# Mutating a nanobody against acylphosphatase

Target, acylphosphatase: MTGPFAHNSVCKISLSSNFLSTLKMSSGSSSTSAKTVNVRVKGVVQGVFYRKWTAENAQQLGLKGWVRNRRDGTVEAVISGDPKSVDDMLQRCKRGPPAAVVTGVDINPTQEAVGQTFDLKPTQ

Starting nanobody, numbered sequentially along its chain: QVQLQESGGGLVQAGGSLRLSCAASGSTGIFNAMGWYRQAPGKQREFVAISNGGRTYYAGSVKGRFTISRDNAKNTVYLQMNSLEPEDTAVYYCNVADDYGEYWGQGTQVTVSA

Predicted structure:
């Protein structure tokens, strides 16, 4: 009988009494779901520490996702976490690091899955 | 390791001029961006000017009075400050950046007396 950690998938489907766990959703509970956005930063934003600055700020805010340069000269990020923290990060992105000249920030909701960290990705 | 050497600060009367210099060394290449920030007593550090990709950008309060330039062969950025006003009194910081890092100088004091 496989417990919660045993996935003897095909041959022993009902090996654990744990499979009948009921997740109760009560009306008295409050929860905050993560906000996830795709961000495209325009301007003089490459070669000015923008990606590393983004990762540092996102980490300080407890946010997950990634950032990369795009071949069209923009910086693209996916930023996920607490909605207030995401909104804070978005305001920071409008300014950027000291050497950046930001002329626009396009923000779009997304359902993209993100990992447990905030990553720097290679240029695409 | 990157080192920044600032020079050219000092005391000047209102209406006068100063030229700041900042030489960057210890880099494997030329920085994409080189520029200047300043911090007056009791205020936050504020943007002054930056040179990146052959383009220049200025804070509104200094546009027309300050000119940024750079010498890529010497990896050096300059700030020509003309028509100085007492409100320009601050510590001026060199700032340089590329994809891999950003770096700050130690600052040079500029004092403009009335």
């Amino acid at each position: 009988m496989t417990g919660p950690f045993a996935h003897n998938s095909v041959c022993k489907i009902s090996l654990s009494s744990n499979f009948l766990s009921t997740l109760k959703m009560s009306s008295g509970s409050s929860s905050t779901s993560a906000k996830t956005v795709n961000v495209r930063v325009k301007g003089v934003v490459q070669g000015v520490f923008y990606r590393k600055w983004t990762a540092e700020n996102a980490q300080q805010l407890g946010l997950k996702g990634w950032v990369r340069n795009r071949r069209d000269g923009t910086v693209e990020a996916v930023i996920s976490g607490d909605p207030k923290s995401v909104d804070d990060m978005l305001q920071r992105c409008k300014r950027g690091p000291p050497a950046a000249v930001v002329t626009g920030v396009d923000i779009n909701p997304t359902q993209e899955a993100v990992g447990q960290t905030f990553d720097l990705k290679p240029t695409q | 390791q990157v080192q920044l050497q600032e020079s050219g600060g000092g005391l000047v009367q209102a209406g006068g001029s100063l030229r700041l210099s900042c030489a960057a060394s210890g880099s494997t290449g030329i920085f994409n961006a080189m520029g200047w920030y300043r911090q007056a007593p009791g205020k936050q550090r504020e943007f002054v000017a930056i040179s990146n990709g052959g383009r220049t950008y200025y804070a509104g309060s200094v546009k027309g009075r300050f000119t940024i330039s750079r010498d890529n062969a010497k990896n050096t950025v300059y700030l020509q400050m003309n028509s100085l006003e007492p409100e320009d009194t601050a510590v001026y910081y060199c700032n340089v950046a590329d994809d891999y890092g950003e770096y700050w100088g130690q600052g040079t004091q500029v004092t403009v007396s009335a």

Every structure and outcome here is a computer prediction, not a laboratory measurement.

## Y57V

Should we expect Y57V to leave binding intact, or change it?

Result: Change it, for the worse, the prediction says. In the binder's CDR2, Y57 rests against target V44, but with valine the binder has no reliable placement. Valine may be too short to reach this hydrophobic spot. The starting design stays.

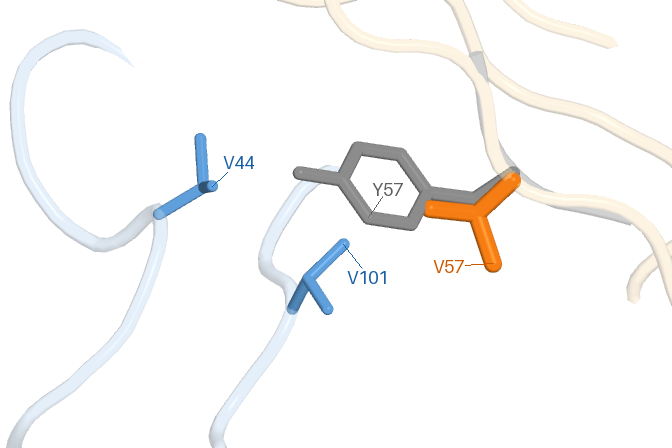
Y57V near target V44 and V101, with the old side chain gray, the new one orange and target residues blue. These views use one predicted model apiece and draw its polar contacts as dashes; the discussion ignores those that don't recur across predictions.

## D99F + Y100E

Does D99F + Y100E make the binder less effective in the model?

Result: Yes, less effective. In CDR3, binder D99 grazes target R51, while Y100 has no lasting contact. The variant cannot be placed with confidence, perhaps because phenylalanine removes a negative charge beside that arginine, though either mutation could be responsible.

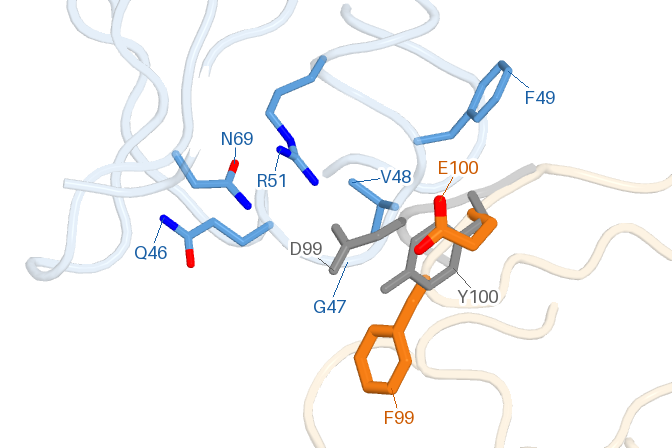
D99F + Y100E near target G47, F49 and R51.

## N95F + A97Y

Would you expect N95F + A97Y to destabilise the complex?

Result: Yes, it is predicted to be destabilised. In CDR3, binder N95 makes no consistent contact and A97 only brushes target G47. With two aromatic rings in their place, the binding position becomes uncertain, possibly through crowding.

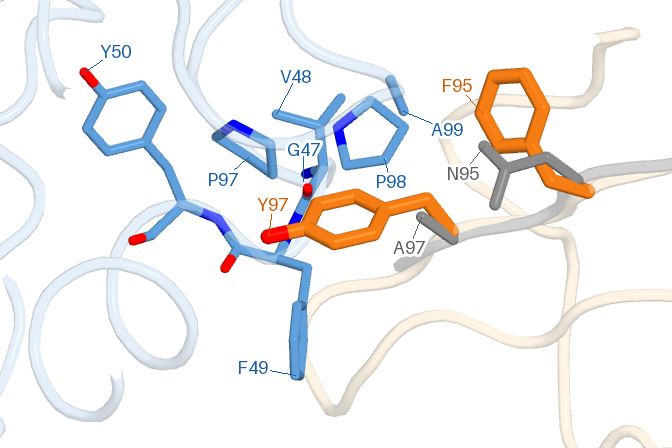
N95F + A97Y near target G47, V48, P98 and A99.

## N95S + D99T

Would one anticipate N95S + D99T to bind less well than the best design so far?

Result: Probably; weaker binding is predicted, with some doubt. No dependable arrangement emerges. Threonine removes the binder's charge near target R51, which may matter, but its effect cannot be separated from the serine's.

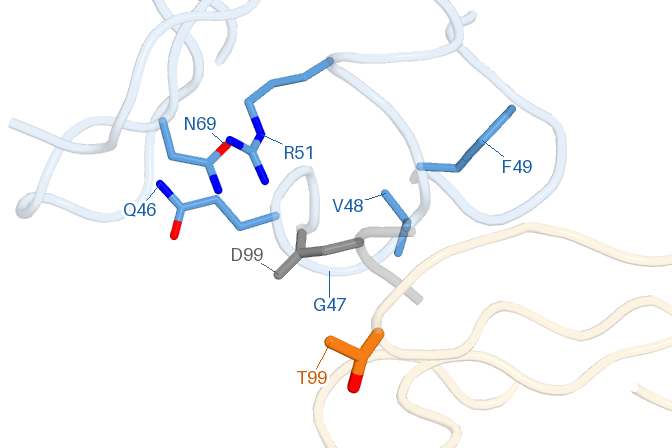
D99T near target G47, R51 and N69.

## N32P + D98V

Is N32P + D98V predicted to make a better binder?

Result: No, a worse one. Neither binder N32, in CDR1, nor D98, in CDR3, holds a regular contact, yet the variant has no settled position. The contacts do not explain this, and the starting design still stands.

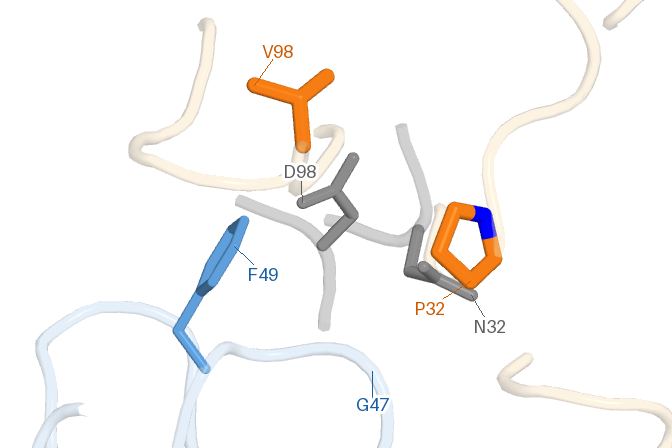
N32P + D98V near target G47 and F49.

## G101R + E102A

Could G101R + E102A cost the binder some of its grip?

Result: No, the predicted grip tightens. In CDR3, binder A102 lies against target F49 as glutamate did, and R101 grazes that ring where glycine had no stable contact. Alanine may suit an aromatic neighbour better than a charged group does, but the mutations come together and the binder also shifts. This becomes the best design so far.

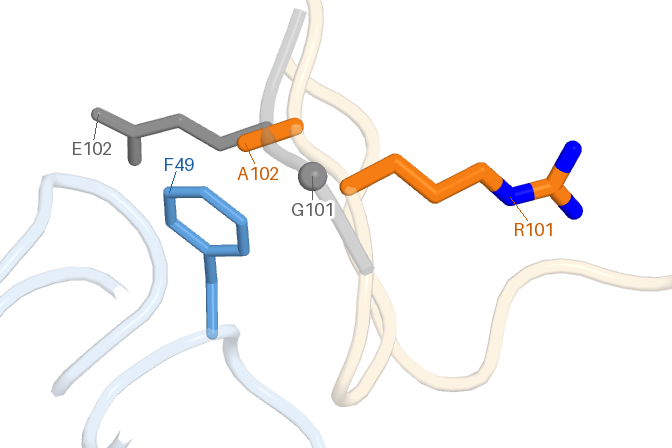
G101R + E102A beside target F49.

## Y57I

Should we expect Y57I to preserve binding, or alter it?

Result: Preserve it, by prediction. The binder moves, and its isoleucine meets target V101 where tyrosine met V44. One hydrophobic contact seems to substitute for another. Tyrosine is kept.

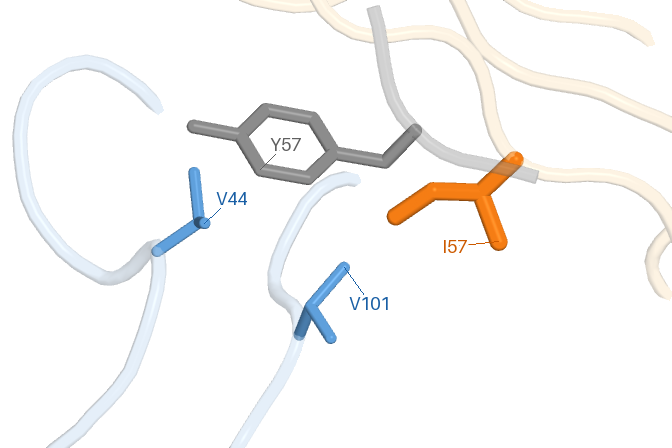
Y57I near target V44 and V101.

## D99I

Does D99I render the modelled binder less effective?

Result: Yes, it does. In the best design so far, binder D99 hydrogen-bonds to the backbone of target G47 and forms a salt bridge with target R51. Isoleucine's side chain can do neither, and the predicted placement becomes unreliable. This single mutation suggests that the acid is an anchor.

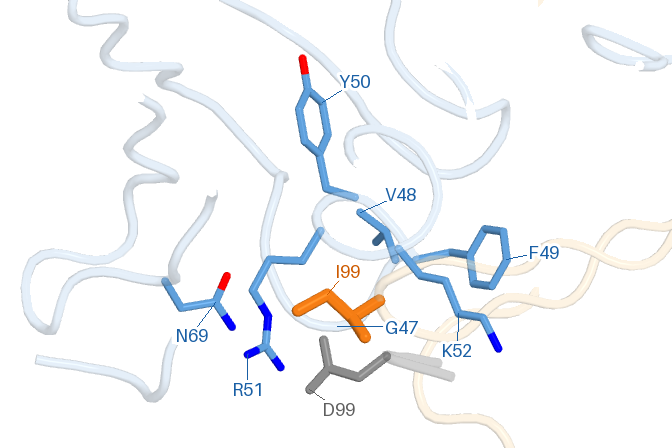
D99I near target G47, R51 and N69.

## N95L

Would you expect N95L to make the complex less stable?

Result: No, the prediction is a more stable complex. Binder N95 only skims target P98 and A99, whereas leucine nestles against both as the binder shifts. These nonpolar loop residues offer an amide little, so a hydrophobic side chain is plausibly the better partner. N95L joins G101R + E102A in the best design so far.

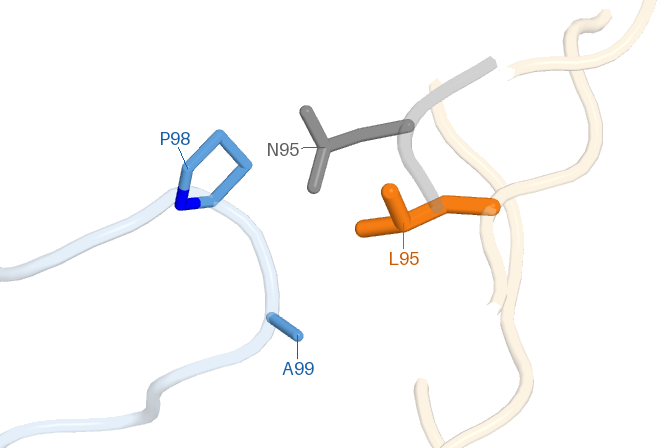
N95L beside target P98 and A99.

## N52Q + Y57F

Would one anticipate weaker binding from N52Q + Y57F?

Result: Yes, far weaker binding is predicted. In CDR2, binder N52 sits against target V44, and Y57 now against both V44 and V101. The variant finds no trustworthy position. The longer glutamine or the missing hydroxyl could be responsible, and the pair is dropped.

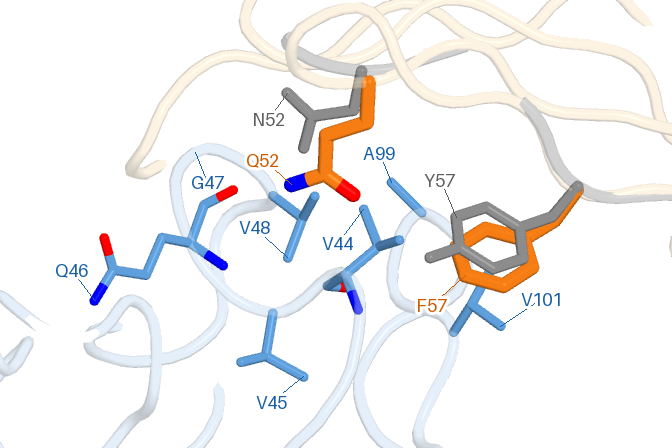
N52Q + Y57F near target V44 and V101.

## D98M

Does D98M improve the binder in the model?

Result: No, it makes it far worse. Binder D98 now forms a backbone-to-backbone hydrogen bond with target F49. Methionine could in principle keep that bond, yet no convincing complex emerges. The contacts leave this unexplained, although the side chain may influence the shape of CDR3.

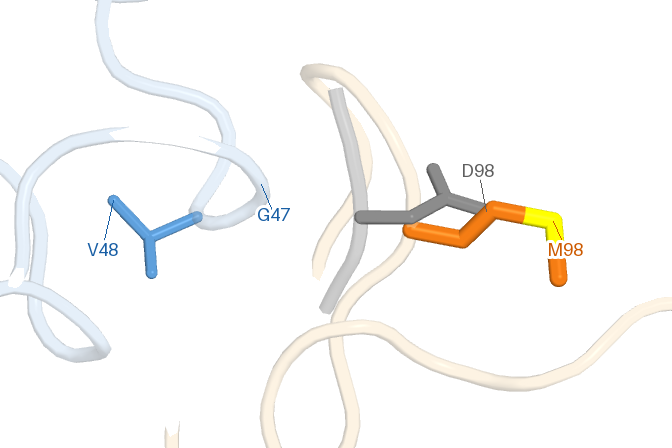
D98M near target G47 and V48.

## L95N + D98T

Could L95N + D98T loosen the binder's hold?

Result: Yes, the computed hold loosens. Binder T98 keeps the backbone bond to target F49, but N95 merely grazes target A99, giving up leucine's snug fit with P98 and A99. Undoing the earlier gain could account for the loss, though threonine may contribute. Leucine stays.

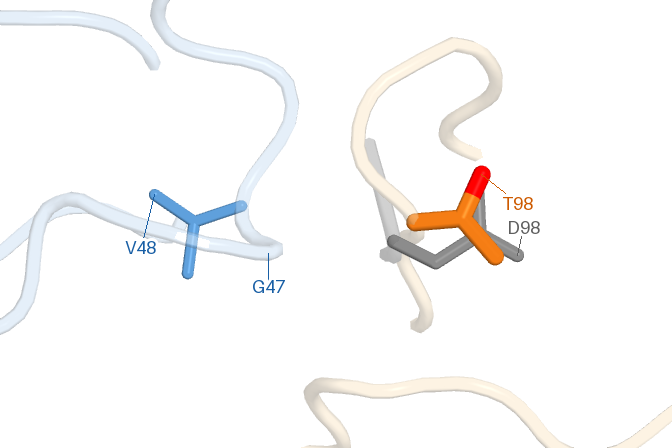
D98T near target G47 and V48.

## D99E + R101N

Should we expect D99E + R101N to leave binding as it is?

Result: Yes, predicted binding is about the same. Binder E99 keeps the bonds to target G47 and R51, lies against both, and adds a hydrogen bond to target N69. Binder N101 skims target F49 as arginine did. The extra contacts bring no net gain, so neither mutation is adopted.

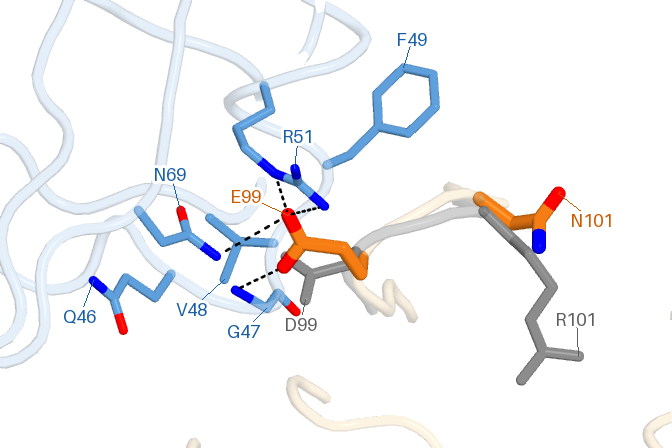
D99E + R101N near target G47, F49, R51 and N69.

## A97S + Y100Q

Does A97S + Y100Q make the binder less effective?

Result: No, it is predicted to be about equally effective. Binder A97 fits against target V48, whereas serine lightly touches G47, V48, F49 and A99. Binder Q100 brushes target F49 and K52, like tyrosine. Binder D99 loses its hydrogen bond to target G47 at no evident net cost. The best design so far is unchanged.

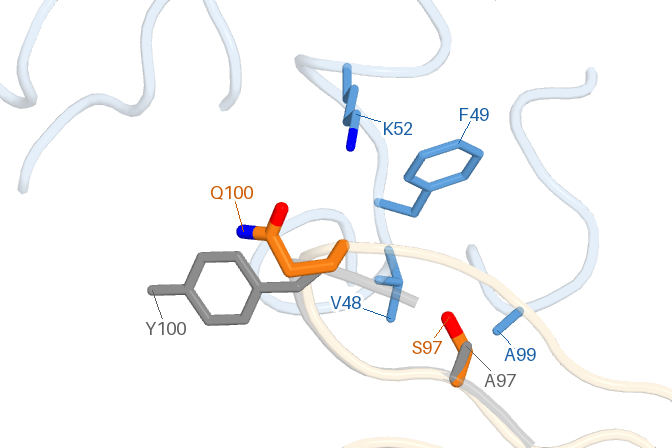
A97S + Y100Q near target V48, F49, K52 and A99.

## I50D + D99Y

Would you expect I50D + D99Y to destabilise the complex?

Result: Yes, severely, according to the prediction, which cannot settle on a placement. Binder I50, in CDR2, contacts target A99, so aspartate puts a charge at a nonpolar spot. Tyrosine removes the salt bridge to target R51. Either could be damaging.

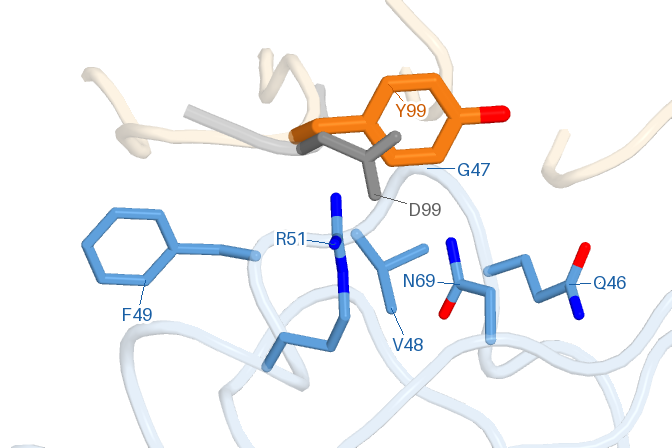
D99Y near target G47, R51 and N69.

## R55Y + D99S

Would one anticipate R55Y + D99S to bind less well than the best design so far?

Result: Yes, much weaker binding is predicted, with no clear binding position. Binder R55, in CDR2, has no persistent contact, whereas D99 bonds to target G47 and R51. Losing the acid is the likelier cause, though it is not isolated here.

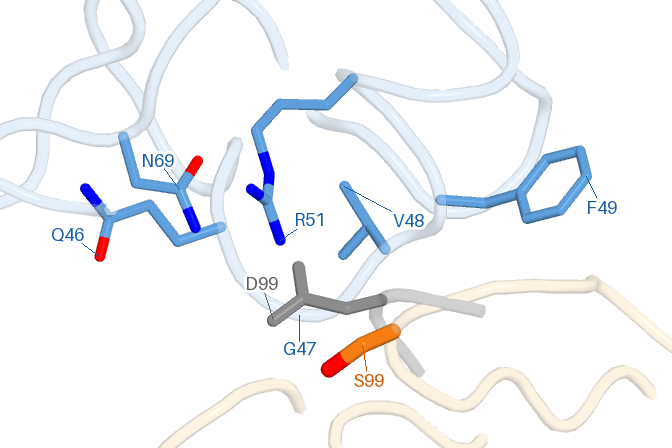
D99S near target G47, R51 and N69.

## Y57F

Is Y57F predicted to give a better binder?

Result: No, it is about the same. The binder's phenylalanine keeps the contact with target V101 but not V44. The hydroxyl appears dispensable, which points to N52Q, alone or in combination, as the trouble in N52Q + Y57F. Tyrosine remains.

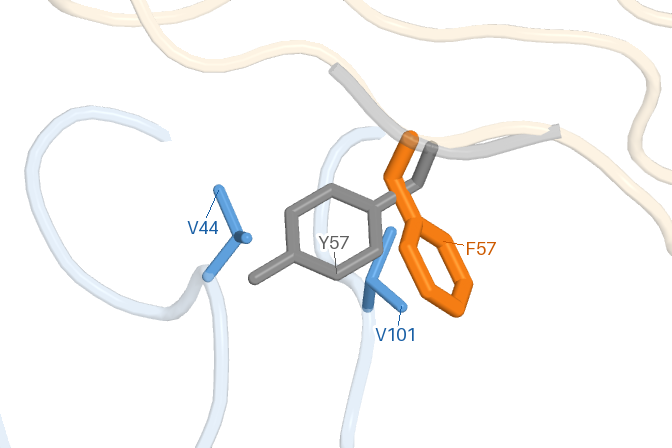
Y57F near target V44 and V101.

## D99E + Y100D

Could D99E + Y100D weaken the binder's grip?

Result: No, the modelled grip tightens. Binder E99 again bonds to target G47, R51 and N69. Where tyrosine only brushed target F49 and K52, binder D100 forms a second salt bridge with R51 and rests against K52. Two acids plausibly complement these positively charged helix residues. D99E gave no gain alongside R101N, which hints at a role for Y100D without isolating it. Both mutations enter the best design so far.

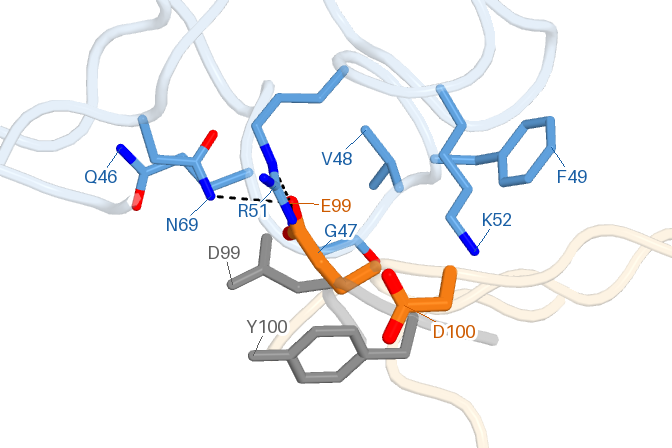
D99E + Y100D near target G47, R51, K52 and N69.

## A33V + E99K

Should we expect A33V + E99K to leave binding intact, or change it?

Result: Change it, much for the worse, by prediction. The binder sits differently. Its CDR1 residue A33 grazed target V48 and A99, whereas V33 meets F49. Binder K99 also lies against target F49, abandoning glutamate's bonds to G47, R51 and N69. Repulsion from R51 is a plausible cause, though valine may share the blame. The pair is dropped.

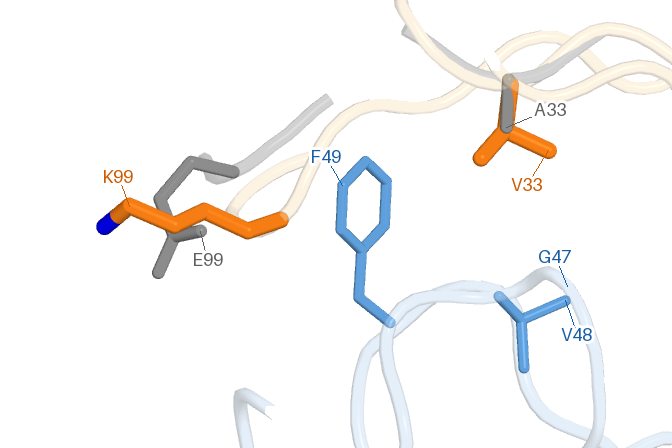
A33V + E99K near target G47, V48 and F49.

## The best design overall

The best design carries N95L + D99E + Y100D + G101R + E102A. It is predicted to bind far better than the starting nanobody, with a confidently modelled interface.

Final sequence: QVQLQESGGGLVQAGGSLRLSCAASGSTGIFNAMGWYRQAPGKQREFVAISNGGRTYYAGSVKGRFTISRDNAKNTVYLQMNSLEPEDTAVYYCLVADEDRAYWGQGTQVTVSA

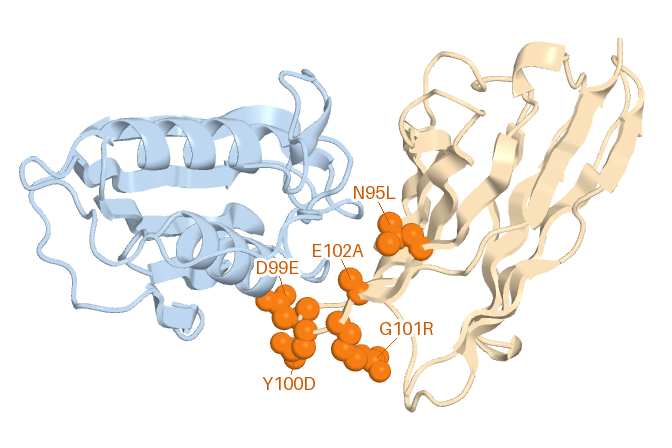
The whole final complex, with the target pale blue, the binder pale orange and side chains that differ from the start as orange spheres.

## What this target wants from a binder

The predictions favor acidic side chains facing target R51 and K52. At binder position 99, aspartate or glutamate reaches both R51 and the G47 backbone, and every variant with another residue there fares worse, or probably worse. An adjacent aspartate at 100 adds a second salt bridge when paired with E99.

They also favor nonpolar contacts along the target's loops. Binder L95 covers target P98 and A99, joined by I50 at A99 and by framework residues Y37 and W104 at P98, where Y37 also hydrogen-bonds to the backbone. Binder A97 meets target V48, and A102 meets F49. Position 57, near target V44 and V101, appears to need a sizeable hydrophobic side chain: tyrosine, phenylalanine and isoleucine perform comparably, while valine does worse in the starting design.

The models further favor keeping binder D98, whose backbone bonds to target F49, along with N52 against target V44 and N32 against target G47, although those two asparagines are only changed in pairs of mutations. They argue against a neutral or positive residue at binder position 99, methionine at 98 and a return to asparagine at 95.